# Interface mutations in a nanobody designed against an HPt domain

The target was an HPt (histidine-containing phosphotransfer) domain-containing protein from Oligoflexales.

Target sequence: MSVAVRKEQFEDHPILDAAKLQSIKDLADGDDEFFSELTDLFFERAPLLLGEMQSSLSEADAGKFERSSHALKGTSGNLGAMKMMKICEELETMGRNNSLDGAQDLLDELQQIYPLTEKELKDHWL

Starting nanobody, numbered sequentially along the chain: QVKLEESGGGLVQAGGSLRLSCAASERISNIQVTAWFRQAPGAEREFVAVIFSRSGRTYYADSVKGRFTISRDNAKVTVYLQMNNLKREDTAVYFCAVDGGSPSSSSGLFADYWGQGTQVTVSS

This is the structural model for those sequences.
Amino acid sequence: MSVAVRKEQFEDHPILDAAKLQSIKDLADGDDEFFSELTDLFFERAPLLLGEMQSSLSEADAGKFERSSHALKGTSGNLGAMKMMKICEELETMGRNNSLDGAQDLLDELQQIYPLTEKELKDHWL
Amino acid sequence: QVKLEESGGGLVQAGGSLRLSCAASERISNIQVTAWFRQAPGAEREFVAVIFSRSGRTYYADSVKGRFTISRDNAKVTVYLQMNNLKREDTAVYFCAVDGGSPSSSSGLFADYWGQGTQVTVSS
């Protein structure tokens, strides 16, 4: 499956779900330090998990790939990073099925989406 | 599957104190955030307090600042809510929730793991 077809598959998902993010931001009565602490956790963890996904893919370790994909899916979903979450969901399924054909292309796309997600959070939400 | 159990609720007079506990059925190695919520009859569930595992930092709803303290026992993975100077408006069922990186897909923060709740009743 080509990169163009896979990009089309995920284009219906926003980089950030604004409604979900706003509800999270409102939890501590709009405390900006709470929200920044939560996003800082994401900024710390996502690059580490992306690195784990890449190394597990290079080693053909489908179990580790599944687990690291699952973890990034969860962290992304909690902040409404829907495009990342949906790509991670597909990568998790590939790892679960031990069928990693095409996984590198999706991981490459995910690594391009992460800095866009980080920029959107920093520019419009922090 | 992680199960959370709240305890320590009860009946207390206004001005009194209670300490709530939240225990997980298993050690959750990737717990990132733990929070307390409460729900009074007929009201929506509202945020009370949160603690971040890594930094140890805490945040509170304005209505409980200075009276409630959230804390964590890292050895037991138990989270506490010390409630001082209780008021009648603190009457609610109190729930703990965790976000450990295994949430359901498009649910909100803390959607995956909740306890059954513990009743706190503050009499005047």

All structures and outcomes here reflect a prediction model's view of the interface, not laboratory measurement.

## CDR2 and the helix around target E37

The first mutant combined S55R and Y59H in CDR2. S55 had hydrogen-bonded to target E37, while Y59 had lain against target D31, E33, F34 and E37 and bonded to the E33 backbone. Judged against the starting design, the initial reference, its predicted hold was far looser. No reliable pose emerged. Histidine may have covered too little of the tyrosine's surface, or arginine may have crowded the serine's site.

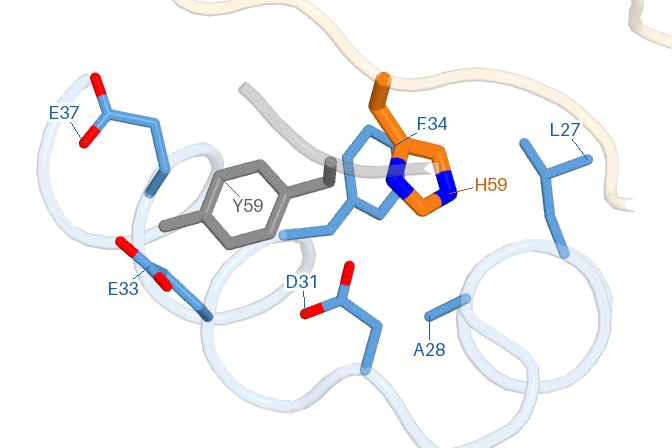
Y59H near target D31, E33, F34 and E37, with the old side chain gray, the new one orange and target residues blue. The close-ups each come from a single predicted structure, whose polar contacts are dashed; the discussion ignores those that don't recur across predictions.

F52Q and F110W changed a CDR2 ring seated on target F34, E37 and L38 and a CDR3 ring that grazed target L27. Predicted binding came out far weaker than for the reference. The binder could not be placed with confidence. Polar glutamine plausibly suited the hydrophobic patch poorly, although the bulkier tryptophan may also have interfered.

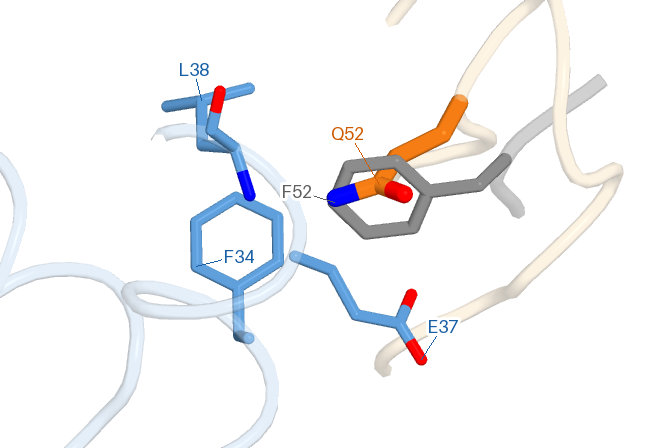
F52Q beside target F34, E37 and L38.

## CDR3 and the surface around target H70 and N78

G100A and G108D replaced CDR3 glycines, of which G100 had no stable partner and G108 just reached target K20. The computed strength of binding grew, and this mutant became the reference. A100 made no lasting contact and D108 only brushed target N78, but the pose shifted. Binder R57, K65 and D99 gained salt bridges to target E33, D29 and R45, respectively, while binder D62 and D99 lost hydrogen bonds and L109 left target L27. The benefit therefore seemed indirect, perhaps arising from a reshaped loop.

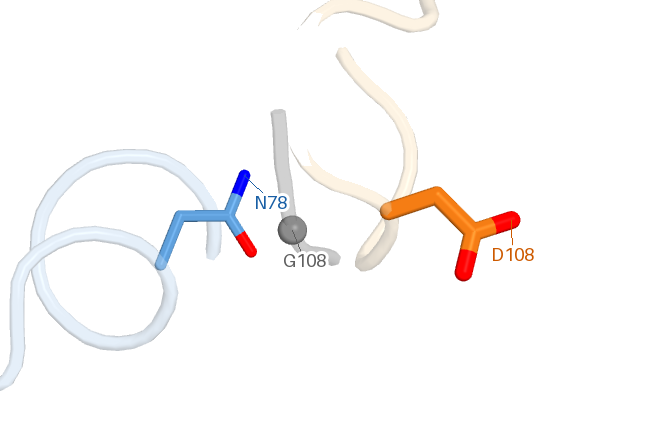
G108D near target N78, with the old binder laid onto the new pose.

P103G and S105G followed. P103 had skimmed target L49, E52, R67, H70 and A71, and S105 had skimmed H70. The predicted call was better, and both mutations were carried forward. The G103 backbone hydrogen-bonded to target H70, while G105 lightly touched target H70 and K73. Unlike proline, glycine has a backbone NH and wide torsional freedom, so the pair may have helped the loop settle against this helix.

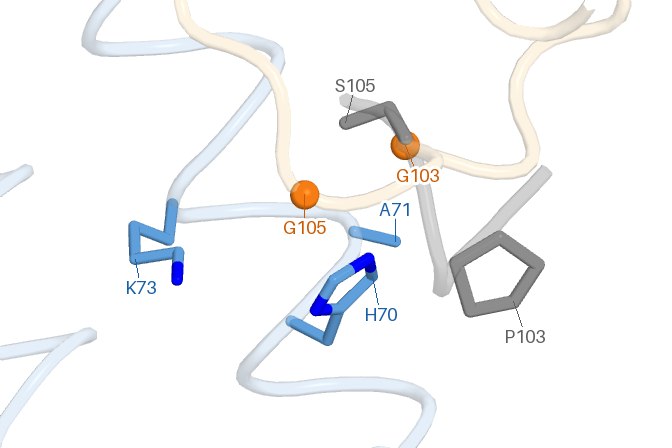
P103G and S105G near target H70, A71 and K73, with the old binder laid onto the new pose.

S104Y and G105D altered residues at the fringe of target H70, with G105 also near target K73. The mutant likely ranked alongside the reference in predicted binding and was not kept. Y104 rested on target G74 and N78, whereas D105 had no persistent contact. Either the added packing was worth little or the aspartate offset it.

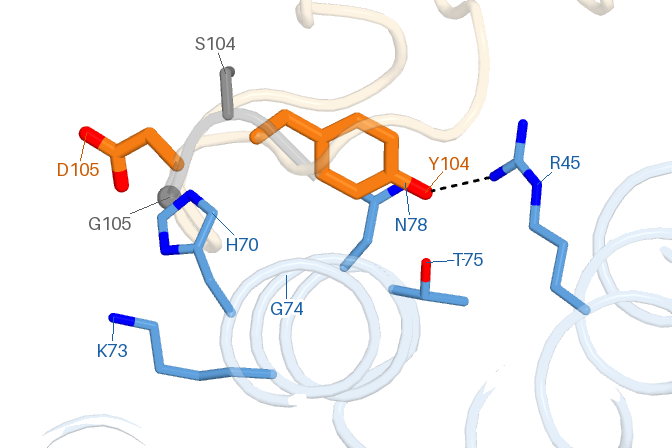
S104Y and G105D with target H70, K73, G74 and N78.

G105S restored a serine near target H70 and K73, and L109G removed a side chain that had rested on target N78. The modelled hold was looser than that of the reference. S105 found no stable partner, and G109 only grazed target K20 and N78. Despite some gains elsewhere, binder F110 left target F34 and binder K65 lost its salt bridge. The leucine may have braced the neighboring loop, although its effect was not isolated.

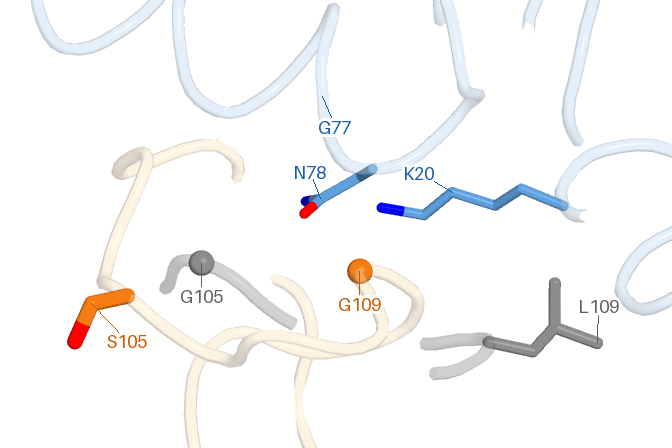
L109G and G105S near target K20, G77 and N78, with the old binder laid onto the new pose.

In the S107D and F110Y mutant, the original serine had a backbone hydrogen bond to target K20, and the phenylalanine had sat against target F34 and L38. Computed binding came out weaker than for the reference. D107 kept the backbone bond, but Y110 lay on target G74, T75 and N78, with a backbone bond to N78, and binder L109 lost its packing there. The added hydroxyl may have steered the ring away from its hydrophobic site.

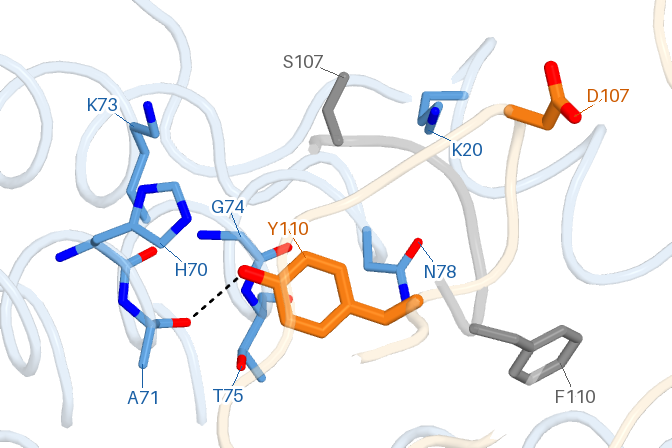
F110Y and S107D with target K20, G74, T75 and N78.

## CDR2 and CDR3 around target F34 and R45

Y59L was paired with the reversion A100G. Y59 had covered target D31, E33, F34 and E37 and hydrogen-bonded to E37, whereas A100 had no regular contact. The predicted strength of binding shrank sharply, and no dependable pose was obtained. Because the starting design had docked with G100, loss of the tyrosine's ring and hydroxyl seemed the likelier cause, though the reversion could have contributed.

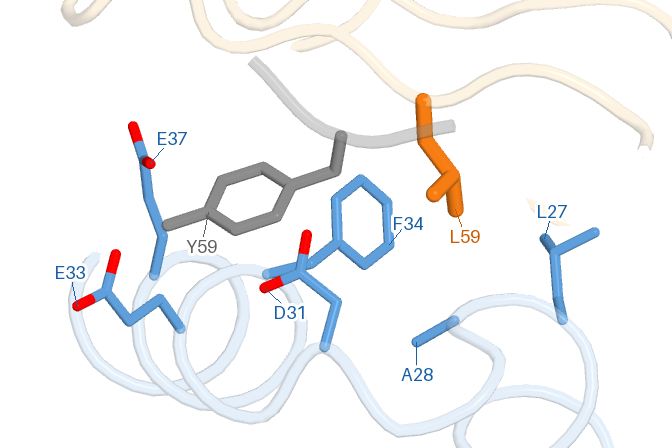
Y59L beside target D31, E33, F34 and E37.

G101D and S104I changed peripheral CDR3 residues, G101 having grazed target R45 and A71, and S104 target H70. The computed call was worse than the reference. D101 lay against target R45 and formed a salt bridge, I104 made a backbone hydrogen bond to target H70, and binder Q32 traded its hydrogen bond to R45 for packing. These mostly favorable contacts did not explain the decline.

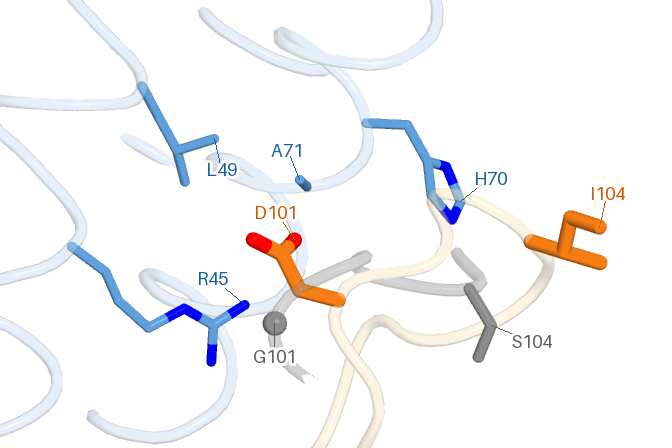
G101D and S104I with target R45, H70 and A71.

D108Q and F110T replaced an aspartate in marginal contact with target N78 and the ring that lay on target F34 and L38. This mutant likely ranked below the reference in predicted binding. Q108 reached target L27, while T110 packed against and hydrogen-bonded to target N78, which binder L109 no longer covered. The new contacts probably failed to make up for the lost aromatic packing.

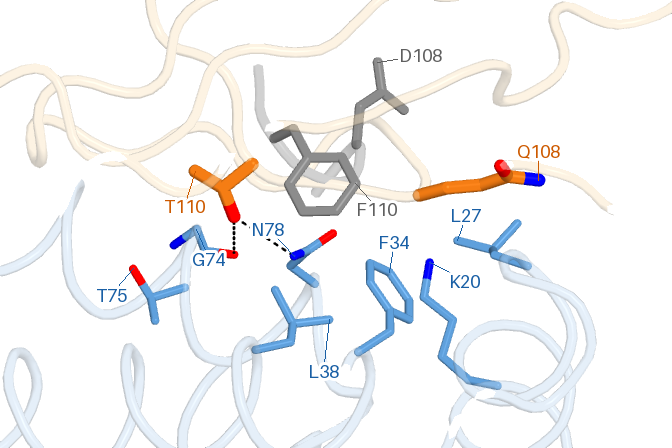
F110T and D108Q with target L27, F34, L38 and N78.

S102V and S107G came next. S102 had brushed target H70 and A71, and the S107 backbone had bonded to target K20. Judged against the reference, the predicted hold was firmer, and both mutations were retained. V102 still only brushed the same residues, and G107 lost the hydrogen bond, staying loosely near target K20 and N78. The contacts did not account for the gain, which may have reflected loop conformation.

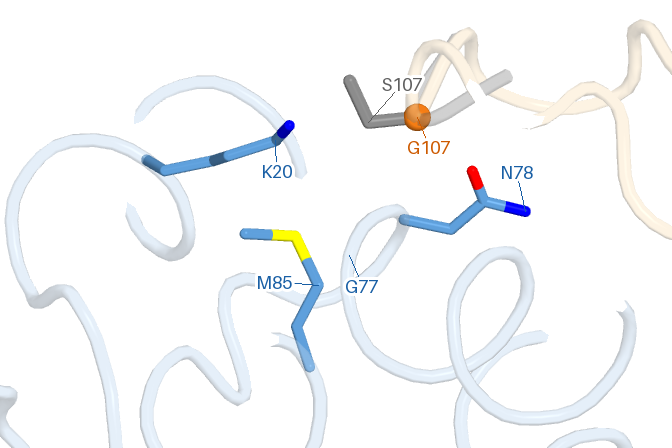
S107G near target K20, G77 and N78.

## The helical face from target F34 to R45

F52L and D99L removed the ring on target F34, E37 and L38 and the carboxylate paired with target R45. Modelled binding came out far weaker than for the new reference. L52 kept target F34 and E37 but not L38, and L99 had no stable partner. The pose shifted, and binder F47 left target A28. Reduced hydrophobic coverage and the missing salt bridge could both have contributed.

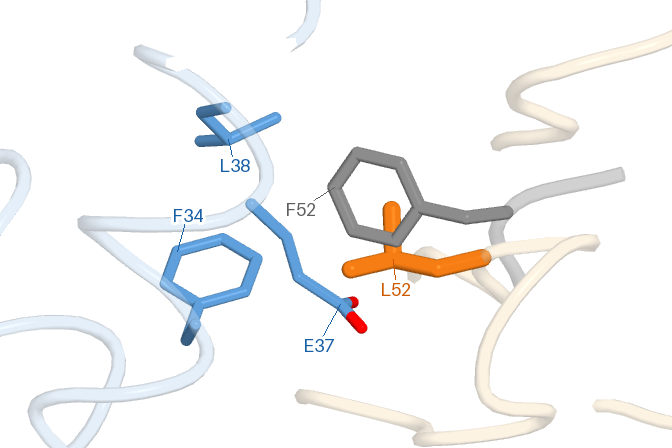
F52L beside target F34, E37 and L38.

Q32D and D99W both altered partners of target R45. Q32, in CDR1, had hydrogen-bonded to it while resting on target L41, and D99 had formed the salt bridge. The expected strength of binding shrank markedly. D32 took over the bridge but left target L41, and W99 lay against target L38, T75 and N78. Binder K65 also lost its bridge to target D29. Relocating the charge and adding bulk apparently could not replace the original arrangement.

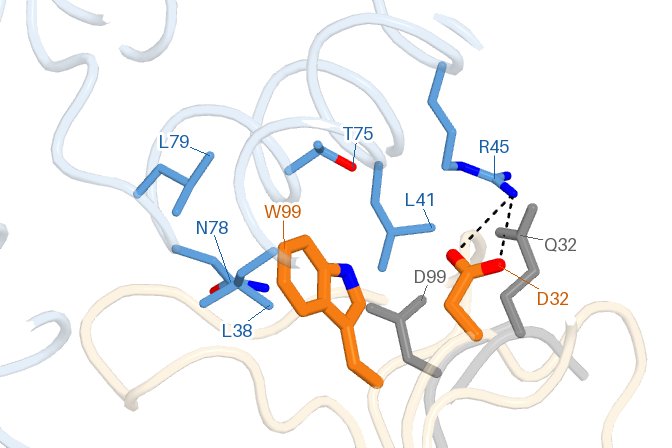
D99W and Q32D with target L38, L41, R45, T75 and N78.

S104K and F110L changed a serine at the edge of target H70 and the phenylalanine on target F34 and L38. The predicted call was far worse than the reference. K104 remained marginal, while L110 lost target F34 and scarcely reached L38. This suggested that the site needed the ring's size and shape as well as hydrophobicity, although a penalty from the lysine was not excluded.

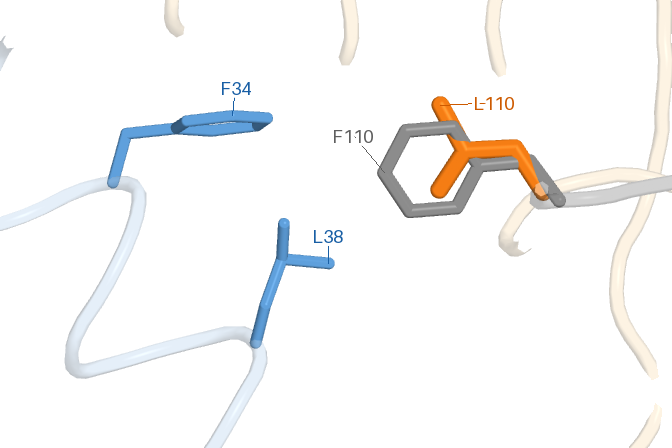
F110L beside target F34 and L38.

R54S and D99P replaced the residues that formed salt bridges with target E44 and R45, respectively. The mutant likely ranked far below the reference in computed binding. S54 made no lasting contact, and P99 only grazed target N78. In the shifted pose, binder Q32 lost its hydrogen bond and binder K65 its salt bridge. Lost charge pairing was a plausible cause, possibly compounded by proline constraining the base of CDR3.

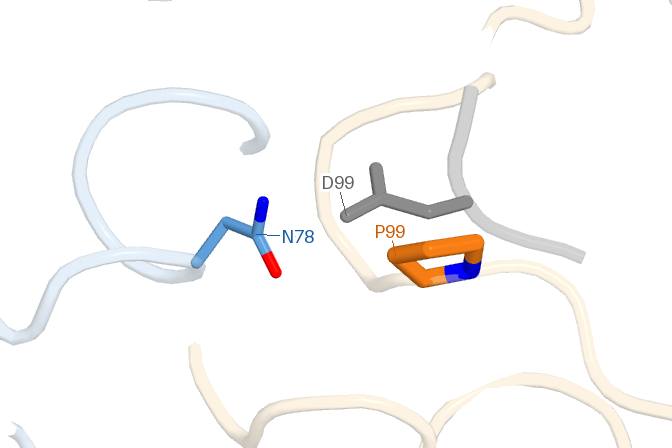
D99P near target N78, with the old binder laid onto the new pose.

Q32D was also combined with D99N, again changing the glutamine on target L41 and R45 and the aspartate paired with R45. The predicted hold was looser than that of the reference. D32 stayed on target L41, but neither new residue formed a salt bridge, and N99 merely skimmed target R45 and N78. The pose moved, separating binder F47 from target A28 and binder V50 from target F34. Since asparagine resembles aspartate in size, the result was consistent with a role for charge at position 99, without isolating it.

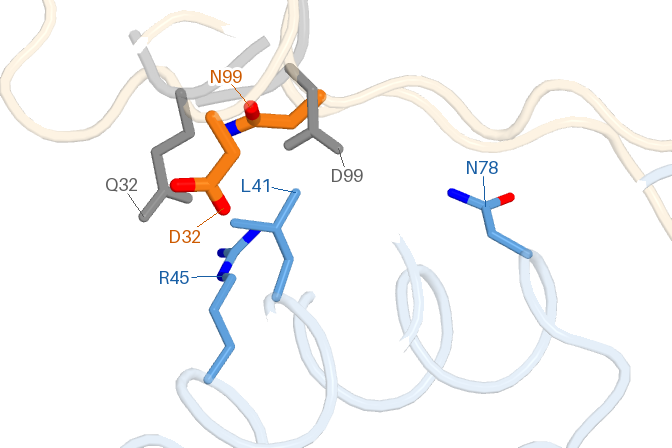
Q32D and D99N with target L41, R45 and N78.

## The interface as a whole

The best design was the reference established by S102V and S107G, which also carried G100A, P103G, S105G and G108D. Its predicted binding was far better than that of the start, and its interface was modelled with confidence.

Final sequence: QVKLEESGGGLVQAGGSLRLSCAASERISNIQVTAWFRQAPGAEREFVAVIFSRSGRTYYADSVKGRFTISRDNAKVTVYLQMNNLKREDTAVYFCAVDAGVGSGSGDLFADYWGQGTQVTVSS

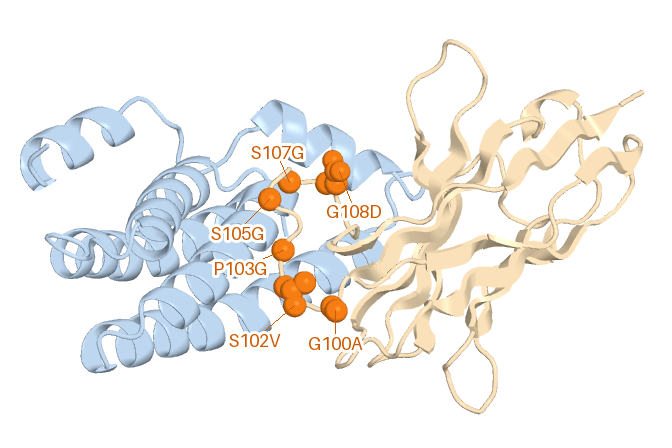
The final complex, with the target pale blue, the binder pale orange and side chains that differ from the start as orange spheres.

The predictions favored aromatic coverage of the target's hydrophobic patch, with binder F52 and F110 on target F34 and L38, and binder Y59 spanning target D31, E33, F34 and E37. Binder V50 and L109 added aliphatic packing, and framework F47 covered target L27 and A28. Around this core they favored complementary charges, pairing binder R54, K65 and D99 with target E44, D29 and R45, plus hydrogen bonds from binder Q32 and S55 to target R45 and E37.

All retained mutations lay in CDR3 and made little direct contact. There the favored combination was glycine at 103, 105 and 107 with A100, V102 and D108, which probably helped the loop fit. Because mutations came in pairs, these individual preferences remained inferences. The predictions argued against replacing binder F52, Y59 or F110, even with leucine, against stripping the side chain from L109, and against removing the charge at 99. New contacts elsewhere did not rescue mutants that gave up those features.